# Side-chain swaps in a nanobody against Bacillus cereus BCA_1617

The target is BCA_1617, a UPF0398 family protein from Bacillus cereus. The site is a mostly helical surface where aromatic side chains lie among acidic and other polar residues. The binder is a nanobody (VHH). All structures are predicted, and each outcome comes from comparing computed interface scores rather than from measurement.

Target sequence: MKVIAVTGYKPFELGIFKNDHPGVECIKKALRRKLTAFVEDGLEWVIISGQLGVELWAAEVVFEIQVEYPDLKLAVFTPFLEQEEGWKEDNREYYEFILSQADHVDSITKRKYESPEQFKLKNQFFIEKSDALLAVYDEEKPGSPKYIVEAAKKKGEIENYHSYFILFSDLQDIIEEEQWNNAE

Starting nanobody: EVQLVESGGGLVQPGRSLTLSCAASGFDFATSFMGWYRQAPGKQRELVAAIGRKGTYYIDSVRGRFTISRDNAKNSIYLQMNSLRPEDTALYYCARLSLSYWRGSEADYWGQGTQVTVSS

Structure prediction before any mutation:
Amino acid sequence: MKVIAVTGYKPFELGIFKNDHPGVECIKKALRRKLTAFVEDGLEWVIISGQLGVELWAAEVVFEIQVEYPDLKLAVFTPFLEQEEGWKEDNREYYEFILSQADHVDSITKRKYESPEQFKLKNQFFIEKSDALLAVYDEEKPGSPKYIVEAAKKKGEIENYHSYFILFSDLQDIIEEEQWNNAE
Amino acid sequence: EVQLVESGGGLVQPGRSLTLSCAASGFDFATSFMGWYRQAPGKQRELVAAIGRKGTYYIDSVRGRFTISRDNAKNSIYLQMNSLRPEDTALYYCARLSLSYWRGSEADYWGQGTQVTVSS
């Protein structure tokens, strides 16, 4: 595969209300393992919509991987212009810095927010432009990723399109692994 | 050993300009994310501007007035500060940026700082 779309929960959906929450590093480690394996198998582009949470944490992981794999690229396709308008200053600054480092940035609808239809168009674009979906998402706990996951499943019924999941059990395995390593 | 050495600070009048410089050594400069931070008396250190391999970032209070740049051949970053205001008075630090800064982590390495004082 050459292009993967990354999605997942927003911070509040994970109960993450503090920026230094240890769950962030756990999620990043899981993303790093998956994305590095894909890069070793020929992945060239990660695409995200710029949503706070998993998507921006995945952008951080891409920048880390780019040190050893400089041909890996990040594209940000926002559903509408100025999606960060009205965000807390720290979150807006973080978002702007991430986008400034991306290899490509564009807006799908090329206008400010007008309706929920713009999110639907973003999901359709992501499924059409990518070869696979990587989601930090567990069906036992529905959340904002459910819509793009449903779109990916529908495409997978007709075409060779794969969805890869990082489940809560995968995150728990990482936590337990760290405890064993730190007991040394 | 990572070293970051700032220079170019001084006393200037409001509305004037300064250029800060930072010479870096001891790491792969060209692939690093770098930044300028500042700390006013009694305040927390804050990121002012950042530069990566591809782009730049500025906090709102300096956007349009300050310009960060880098010269990979000289292992250096610069901060051009125009239209200086009294509230820009601070100790300015060159730093290697940690991507976890926005999660409460500090930058990886700091210089010793250079004082900028904007006063009539």
């Amino acid at each position: 595969m050459k292009v993967i779309a990354v999605t997942g929960y927003k911070p509040f959906e994970l109960g993450i209300f503090k920026n230094d929450h240890p769950g962030v590093e756990c999620i990043k480690k899981a993303l790093r393992r998956k994305l590095t394996a894909f890069v070793e198998d020929g992945l060239e582009w990660v695409i995200i919509s710029g949503q706070l949470g998993v998507e921006l944490w995945a952008a951080e992981v891409v920048f880390e991987i780019q040190v050893e794999y400089p041909d890996l690229k990040l594209a940000v396709f926002t559903p509408f212009l100025e999606q960060e308008e009205g965000w807390k200053e720290d979150n807006r600054e973080y978002y702007e810095f991430i986008l400034s480092q991306a290899d490509h940035v564009d807006s799908i609808t090329k206008r400010k927010y007008e309706s929920p239809e713009q999110f639907k168009l973003k999901n359709q674009f992501f499924i059409e432009k990518s070869d696979a979906l990587l989601a930090v998402y567990d069906e036992e706990k529905p959340g904002s990723p459910k819509y793009i996951v449903e779109a990916a499943k529908k495409k997978g019924e007709i075409e060779n399109y794969h969805s890869y999941f990082i489940l809560f059990s995968d995150l728990q395995d990482i936590i337990e692994e760290e405890q064993w390593n730190n007991a040394e | 050993e990572v070293q970051l050495v700032e220079s170019g600070g001084g006393l200037v009048q409001p509305g004037r300009s300064l250029t800060l410089s930072c010479a870096a050594s001891g790491f792969d400069f060209a692939t690093s994310f770098m930044g300028w931070y500042r700390q006013a008396p009694g305040k927390q250190r804050e990121l002012v501007a950042a530069i990566g391999r591809k782009g730049t970032y500025y906090i709102d209070s300096v956007r349009g007035r300050f310009t960060i740049s880098r010269d990979n051949a000289k292992n250096s970053i610069y901060l051009q500060m125009n239209s200086l205001r009294p509230e820009d008075t601070a100790l300015y630090y060159c730093a290697r940026l940690s991507l976890s800064y926005w999660r409460g982590s500090e930058a990886d390495y700091w210089g010793q700082g250079t004082q900028v004082t904007v006063s009539s």

Residues are numbered sequentially along each chain, not by an antibody scheme. Each mutant is made from the best design so far, called the parent.

In the starting design, binder F33, A50, Y57, L99 and W102 gather around target F97, with F33 and L99 also resting against target F63. In CDR2, R53 and the backbone of G55 hydrogen-bond to target Q66 and Q101 respectively, and K54 forms a salt bridge with target D103.

## 1. Y57→F/R103→S

Swapping Y57→F in CDR2 and R103→S in CDR3 gives a predicted loss, and the starting design remains the parent. Phenylalanine still lies against target E93, E96 and F97, but the hydrogen bond to E93 is gone. The arginine packs against target N19 and forms salt bridges with E25 and E60, although it sits near the like-charged K28. Serine only grazes N19.

The nanobody shifts and picks up other hydrogen bonds, while its W102 leaves target F97. The lost charge pairing and aromatic contact may explain the result, but neither swap is isolated.

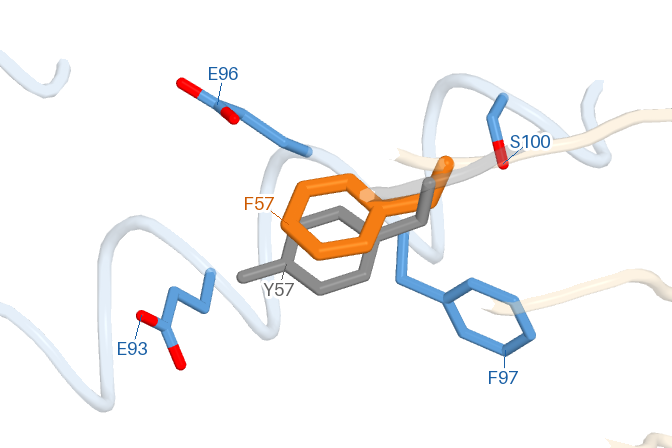
Y57→F is shown beside target E93, E96, F97 and S100, with the old side chain in gray, the new one in orange and target residues in blue. Only one of the repeated predictions is pictured each time, with dashes for its possible hydrogen bonds; the text follows the consensus of the predictions, so the two can differ.

## 2. T31→V/Y57→F/R103→S/G104→S

The mutant T31→V/Y57→F/R103→S/G104→S comes out ahead in the prediction and becomes the parent. In CDR1, T31 has no stable contact, whereas the similarly shaped but nonpolar valine meets target V67. F57 keeps the ring contacts of tyrosine. S103 gives up the arginine's salt bridges, and both it and S104, which replaces a glycine with no steady partner, brush target D90. Binder R53 gains a hydrogen bond to the backbone of target F63, and the backbones of R53 and K54 bond to target Q101.

Since mutant 1 shares the swaps at 57 and 103, the difference lies with T31→V, G104→S or both. The new hydrophobic contact is a plausible contributor.

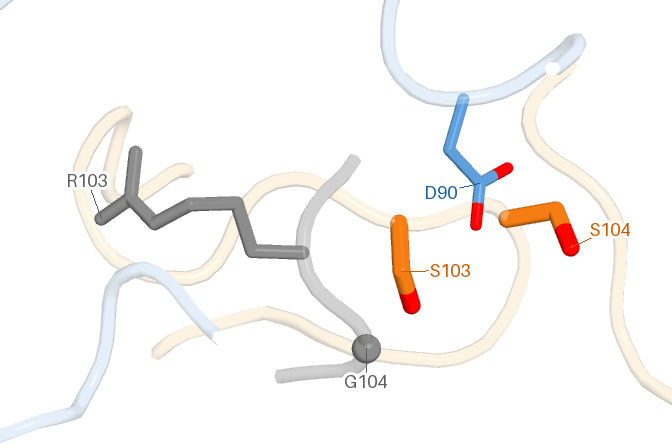
R103→S/G104→S is shown near target D90, with the old binder laid onto the new pose.

## 3. G55→F/T56→S/W102→R/S103→G

With G55→F/T56→S/W102→R/S103→G, the design is far inferior by the score and is dropped. The prediction cannot place it reliably on the target. In the parent's CDR2, the G55 backbone bonds to target Q101 and T56 makes only light contact. In CDR3, W102 covers target E93, Y94 and F97, and S103 skims target D90.

Arginine would replace a broad aromatic face with a flexible, charged chain, and phenylalanine might crowd the close approach that glycine allows. Either could be damaging, but the swaps cannot be separated.

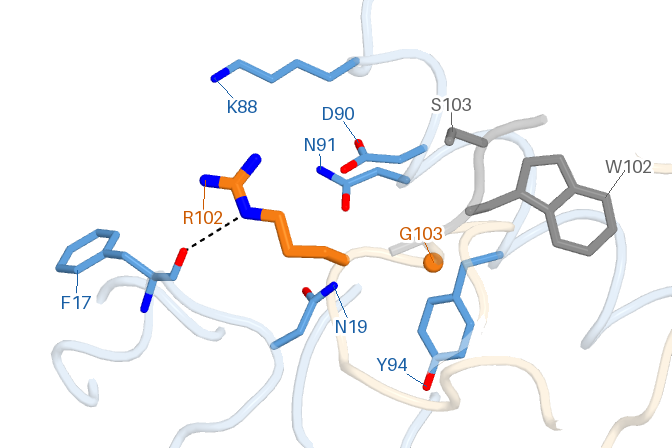
W102→R/S103→G is shown with target F17, N19, K88, D90, N91 and Y94, with the old binder overlaid on the new pose.

## 4. F57→Y

Restoring tyrosine through F57→Y leaves the score about level, so the parent keeps F57. The ring stays against target E93 and E96, but no longer packs against F97, and the original hydrogen bond to E93 does not return. Binder W102 gains contact with target D90 and a hydrogen bond to E93, while framework R63 loses its salt bridge with target E96. These changes appear to balance, suggesting that either aromatic ring serves here.

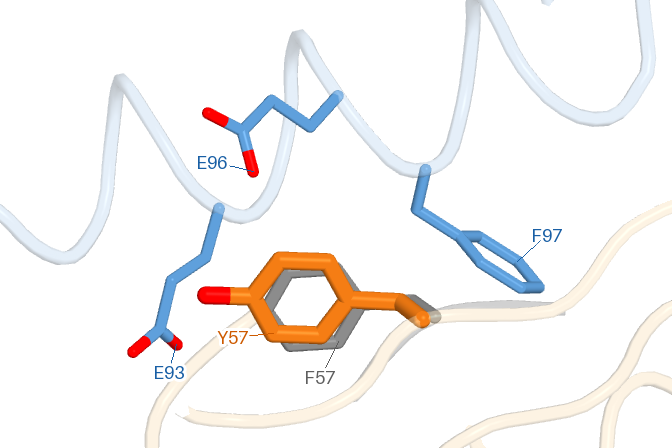
F57→Y is shown against target E93, E96 and F97.

## 5. W102→N/S104→N

A large predicted loss follows the CDR3 swaps W102→N/S104→N, and the parent stands. No dependable pose emerges, so the new contacts are unknown. The small, polar asparagine is unlikely to replace the tryptophan's coverage of target E93, Y94 and F97. Because binder S104 only brushes target D90, removal of W102 is the likelier cause, though it is not tested alone.

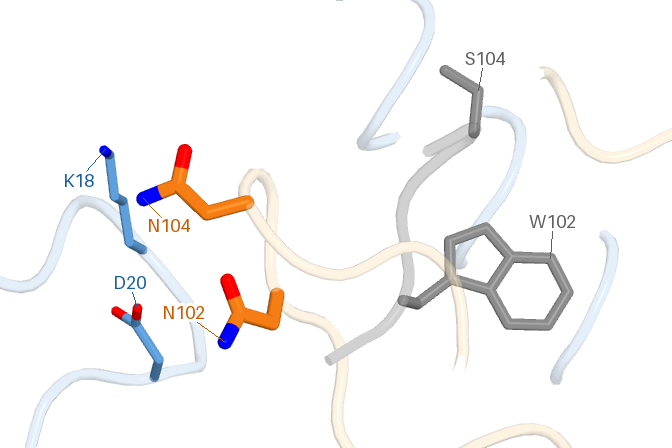
W102→N/S104→N is shown near target K18 and D20, with the old binder superimposed on the new pose.

## 6. L99→M/S100→N

L99→M/S100→N, also in CDR3, probably comes out behind and is not kept. Leucine lies against target E60 and F97. Methionine keeps E60, trades F97 for target F63, and bonds through its backbone to target K28. Binder S100 hydrogen-bonds to target K28 and E60, whereas asparagine makes only glancing contacts in that area.

Binder Y101 and W102 gain contacts with target N19, but W102 also leaves F97. Poorer coverage of that target ring may underlie the probable loss.

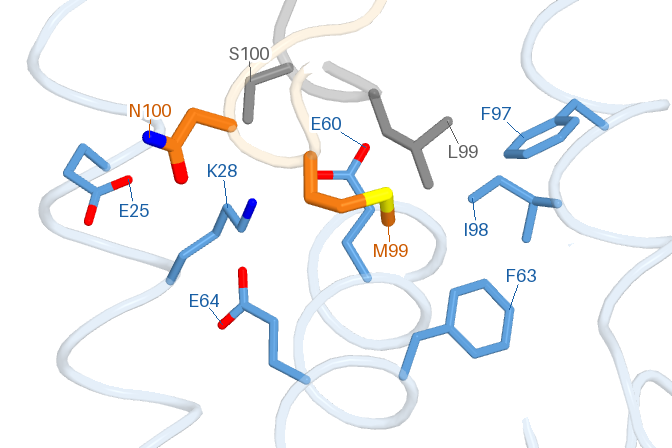
L99→M/S100→N is shown among target residues including K28, E60, F63 and F97.

## 7. F33→A/I59→N/S100→W/Y101→H

The swaps F33→A/I59→N/S100→W/Y101→H roughly tie with the parent in the prediction, and none is carried forward. The pose, however, is different. In CDR1, F33 rests on target F63 and F97, while alanine meets target Q172. In CDR2, position 59 loses its faint contact with target E93.

In CDR3, W100 exchanges the serine's bonds to target K28 and E60 for a partly hydrophobic patch that includes target I16, I27 and I175, and bonds to the backbone of target L14. H101 engages target W180, where tyrosine meets target D20. The tie thus compares different interfaces and does not show that F33 is dispensable in the original one.

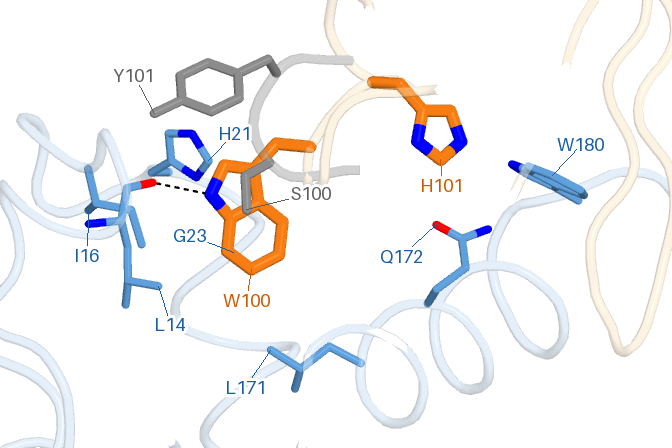
S100→W/Y101→H is shown with target residues including L14, I16, H21 and W180, with the old binder laid onto the new pose.

## 8. R53→Y

The single CDR2 swap R53→Y falls far behind in the prediction and is discarded. Arginine hydrogen-bonds to the backbone of target F63, while its own backbone bonds to target Q101. With tyrosine, the nanobody has no reliable placement. A long, flexible hydrogen-bond donor suits a backbone carbonyl, and a rigid ring presumably cannot reach it in the same way or fit the same space.

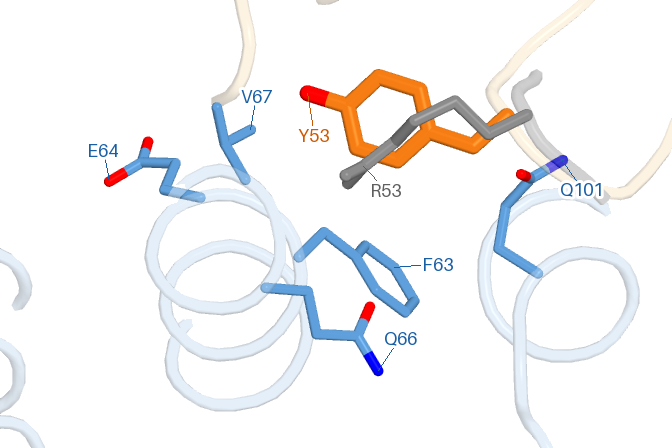
R53→Y is shown beside target F63, E64, Q66, V67 and Q101.

## 9. F57→R/E106→F

F57→R/E106→F is markedly inferior by the score, leaving the parent unchanged. Arginine retains contact with target E96 and F97 and forms a salt bridge with E96, but it loses E93 and approaches the positive target R92. In CDR3, F106 reaches target F97, whereas glutamate has no stable contact.

The pose shifts. Despite new CDR3 contacts, binder F33 leaves target F63, K54 stops packing against target Q101, and R63 loses its bridge to target E96. The new charge pair seemingly cannot offset this rearrangement, which either swap could drive.

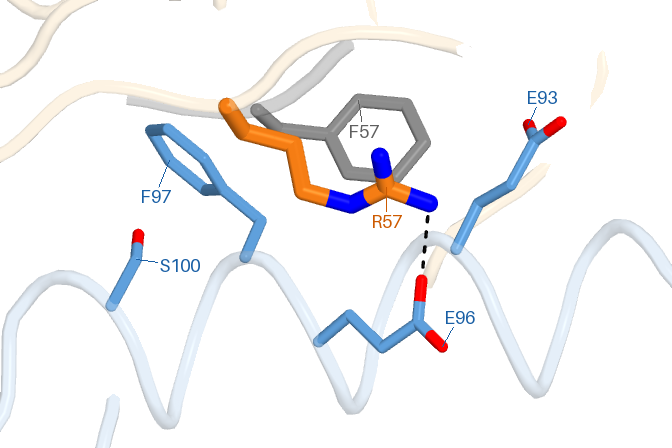
F57→R is shown with target E93, E96, F97 and S100.

## 10. F57→N

On its own, F57→N produces a predicted loss, so phenylalanine stays. Asparagine bonds to the backbone of target E93 and still meets F97, but no longer packs along E93 and E96. Although some contacts form elsewhere, binder V31 and K54 lose their packing against target V67 and Q101 respectively. Together with mutant 4, this suggests that a broad ring is worth more at position 57 than a small hydrogen-bonding group.

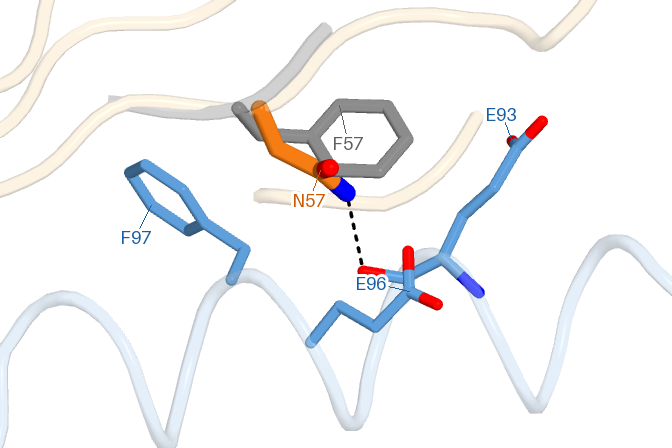
F57→N is shown next to target E93, E96 and F97.

## 11. L97→I

L97→I, at the base of CDR3, is superior by the score and gives the new parent. Neither side chain contacts the target steadily, so direct contacts do not explain the gain. Elsewhere, binder F33 now meets target Q101, W102 packs against target D90, and the S104 backbone bonds to D90, while R63 loses its bridge to target E96. Isoleucine branches closer to the backbone than leucine does and may alter how the loop sits.

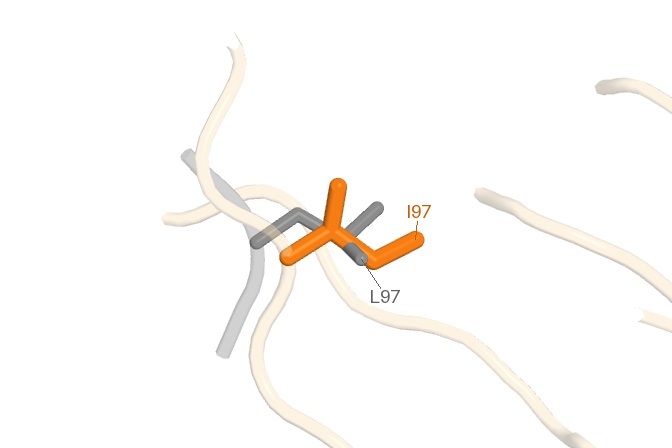
L97→I is shown with no target residue close enough to be drawn.

## 12. V31→L/F57→Y/W102→N/S103→N

Combining V31→L/F57→Y/W102→N/S103→N brings a large predicted loss, and the parent is retained. The modelled placement is too uncertain to interpret. In the parent, V31 meets target V67, F57 lies along target E93, E96 and F97, S103 grazes target D90, and W102 spans target D90, E93, Y94 and F97.

F57→Y is about neutral in mutant 4, making it an unlikely cause. Every mutant so far that lacks W102 also lacks a reliable pose, which points to the tryptophan, although other swaps always accompany its removal.

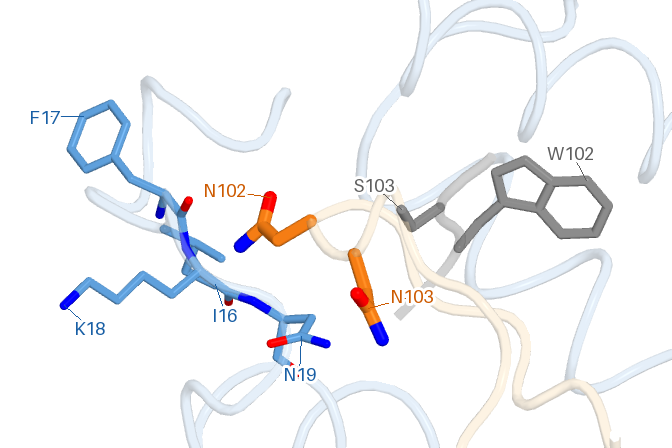
W102→N/S103→N is shown near target I16, F17, K18 and N19, with the old binder overlaid on the new pose.

## 13. K54→Q

The CDR2 swap K54→Q comes out behind in the prediction and is not adopted. Glutamine preserves the lysine's packing and backbone bond with target Q101, and adds hydrogen bonds to the backbone of target Q101 and A102. Being neutral, it loses the salt bridge with target D103. Binder F33 also leaves target Q101, and binder S100 loses its bonds to target E25 and K28. The charge pair appears more valuable than the added neutral bonds.

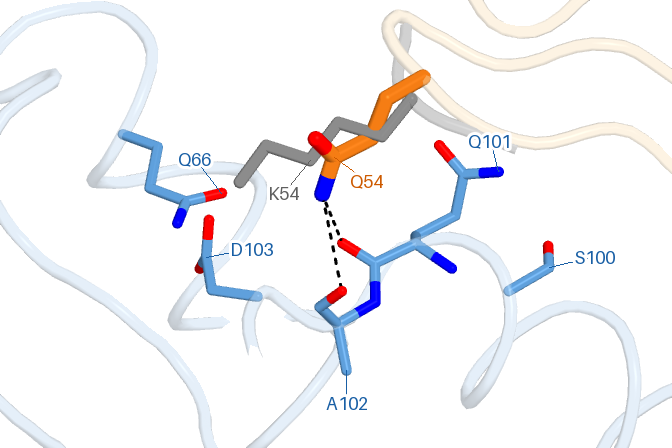
K54→Q is shown with target Q66, S100, Q101, A102 and D103.

## 14. Y58→D/Y101→S

Y58→D/Y101→S yields a predicted gain, and this mutant becomes the parent. Position 58 in CDR2 has no stable target contact before or after. In CDR3, Y101 lies against target D20, which serine only just reaches.

Binder K54 gains a hydrogen bond to target Q66 and W102 gains one to the backbone of target D90, while binder S100 lets go of target E25 and K28. Removing a bulky ring may let the loops settle differently, but the swapped residues' own contacts do not explain the gain, and neither swap can be credited alone.

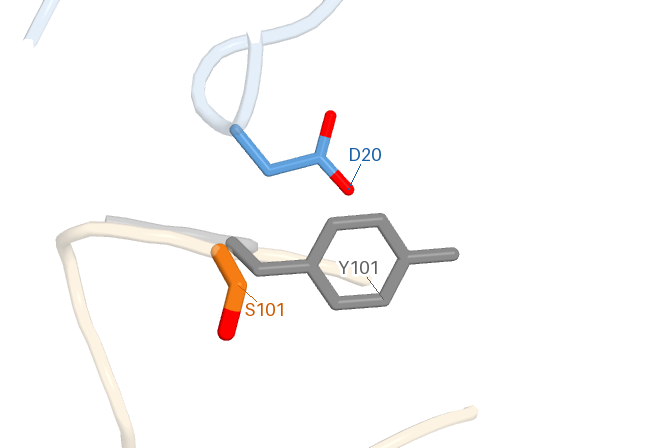
Y101→S is shown beside target D20.

## 15. S98→R/E106→G

The CDR3 swaps S98→R/E106→G make little difference to the score, and the parent is kept. S98 has no steady contact, and arginine merely skims target E25 without forming a salt bridge. Position 106 has no stable partner as either residue. Binder S104 trades its backbone bond to target D90 for a bond to target D20, G55 loses its backbone bond to target S100, and L99 leaves target F63. The swapped positions seem peripheral in this pose.

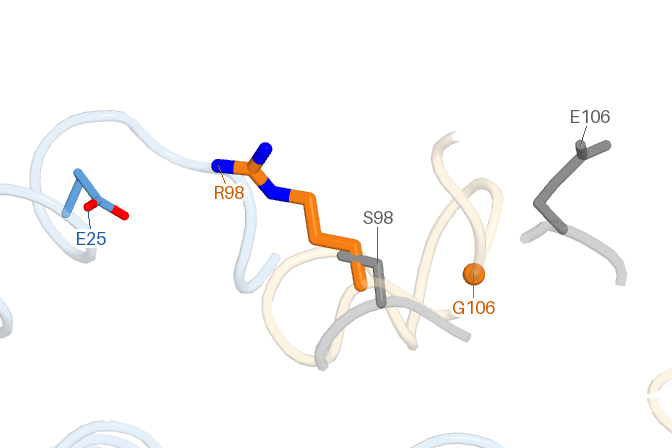
S98→R/E106→G is shown with target E25.

## The final design and what the target favors

The best design is mutant 14, which carries T31→V/Y57→F/Y58→D/L97→I/Y101→S/R103→S/G104→S relative to the start. It is far superior to the starting design by the score, and its interface is predicted with confidence.

Final nanobody: EVQLVESGGGLVQPGRSLTLSCAASGFDFAVSFMGWYRQAPGKQRELVAAIGRKGTFDIDSVRGRFTISRDNAKNSIYLQMNSLRPEDTALYYCARISLSSWSSSEADYWGQGTQVTVSS

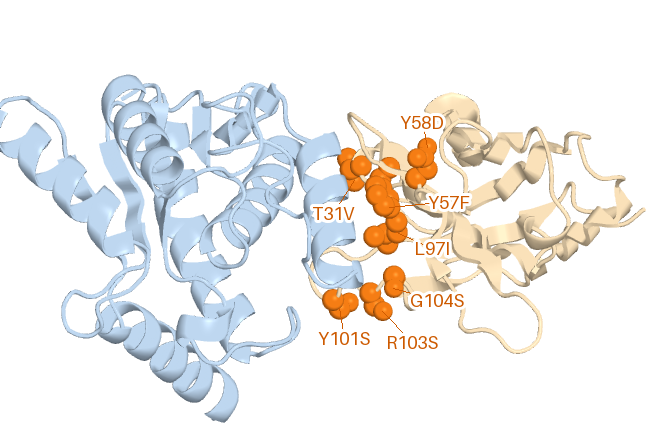
The whole final complex is shown with the target in pale blue, the binder in pale orange and the side chains that differ from the start as orange spheres.

The predictions favor a nonpolar cover over target F97 and neighboring F63 and Y94, supplied by binder F33, A50, F57, L99 and W102, with V31 against target V67. Position 57 does best with phenylalanine or tyrosine. Position 102 appears to need tryptophan, which both covers the aromatic patch and bonds to the backbone of target D90.

Around this core, the predictions favor specific polar contacts: arginine at binder position 53 for the backbone of target F63, and lysine at 54 for target D103. The backbone of binder residues 53 to 55 bonds to target Q101, and a small polar serine at 104 bonds to target D90. Residues without direct contact can matter too, as isoleucine at binder position 97 shows.

The predictions disfavor tyrosine at binder position 53, neutral glutamine at 54, asparagine at 57, and every tested combination that removes W102. Salt bridges alone are a poor guide on this acidic surface: the final design does without those of R103, and the mutant that adds one at position 57 falls far behind, with its neighboring packing disturbed.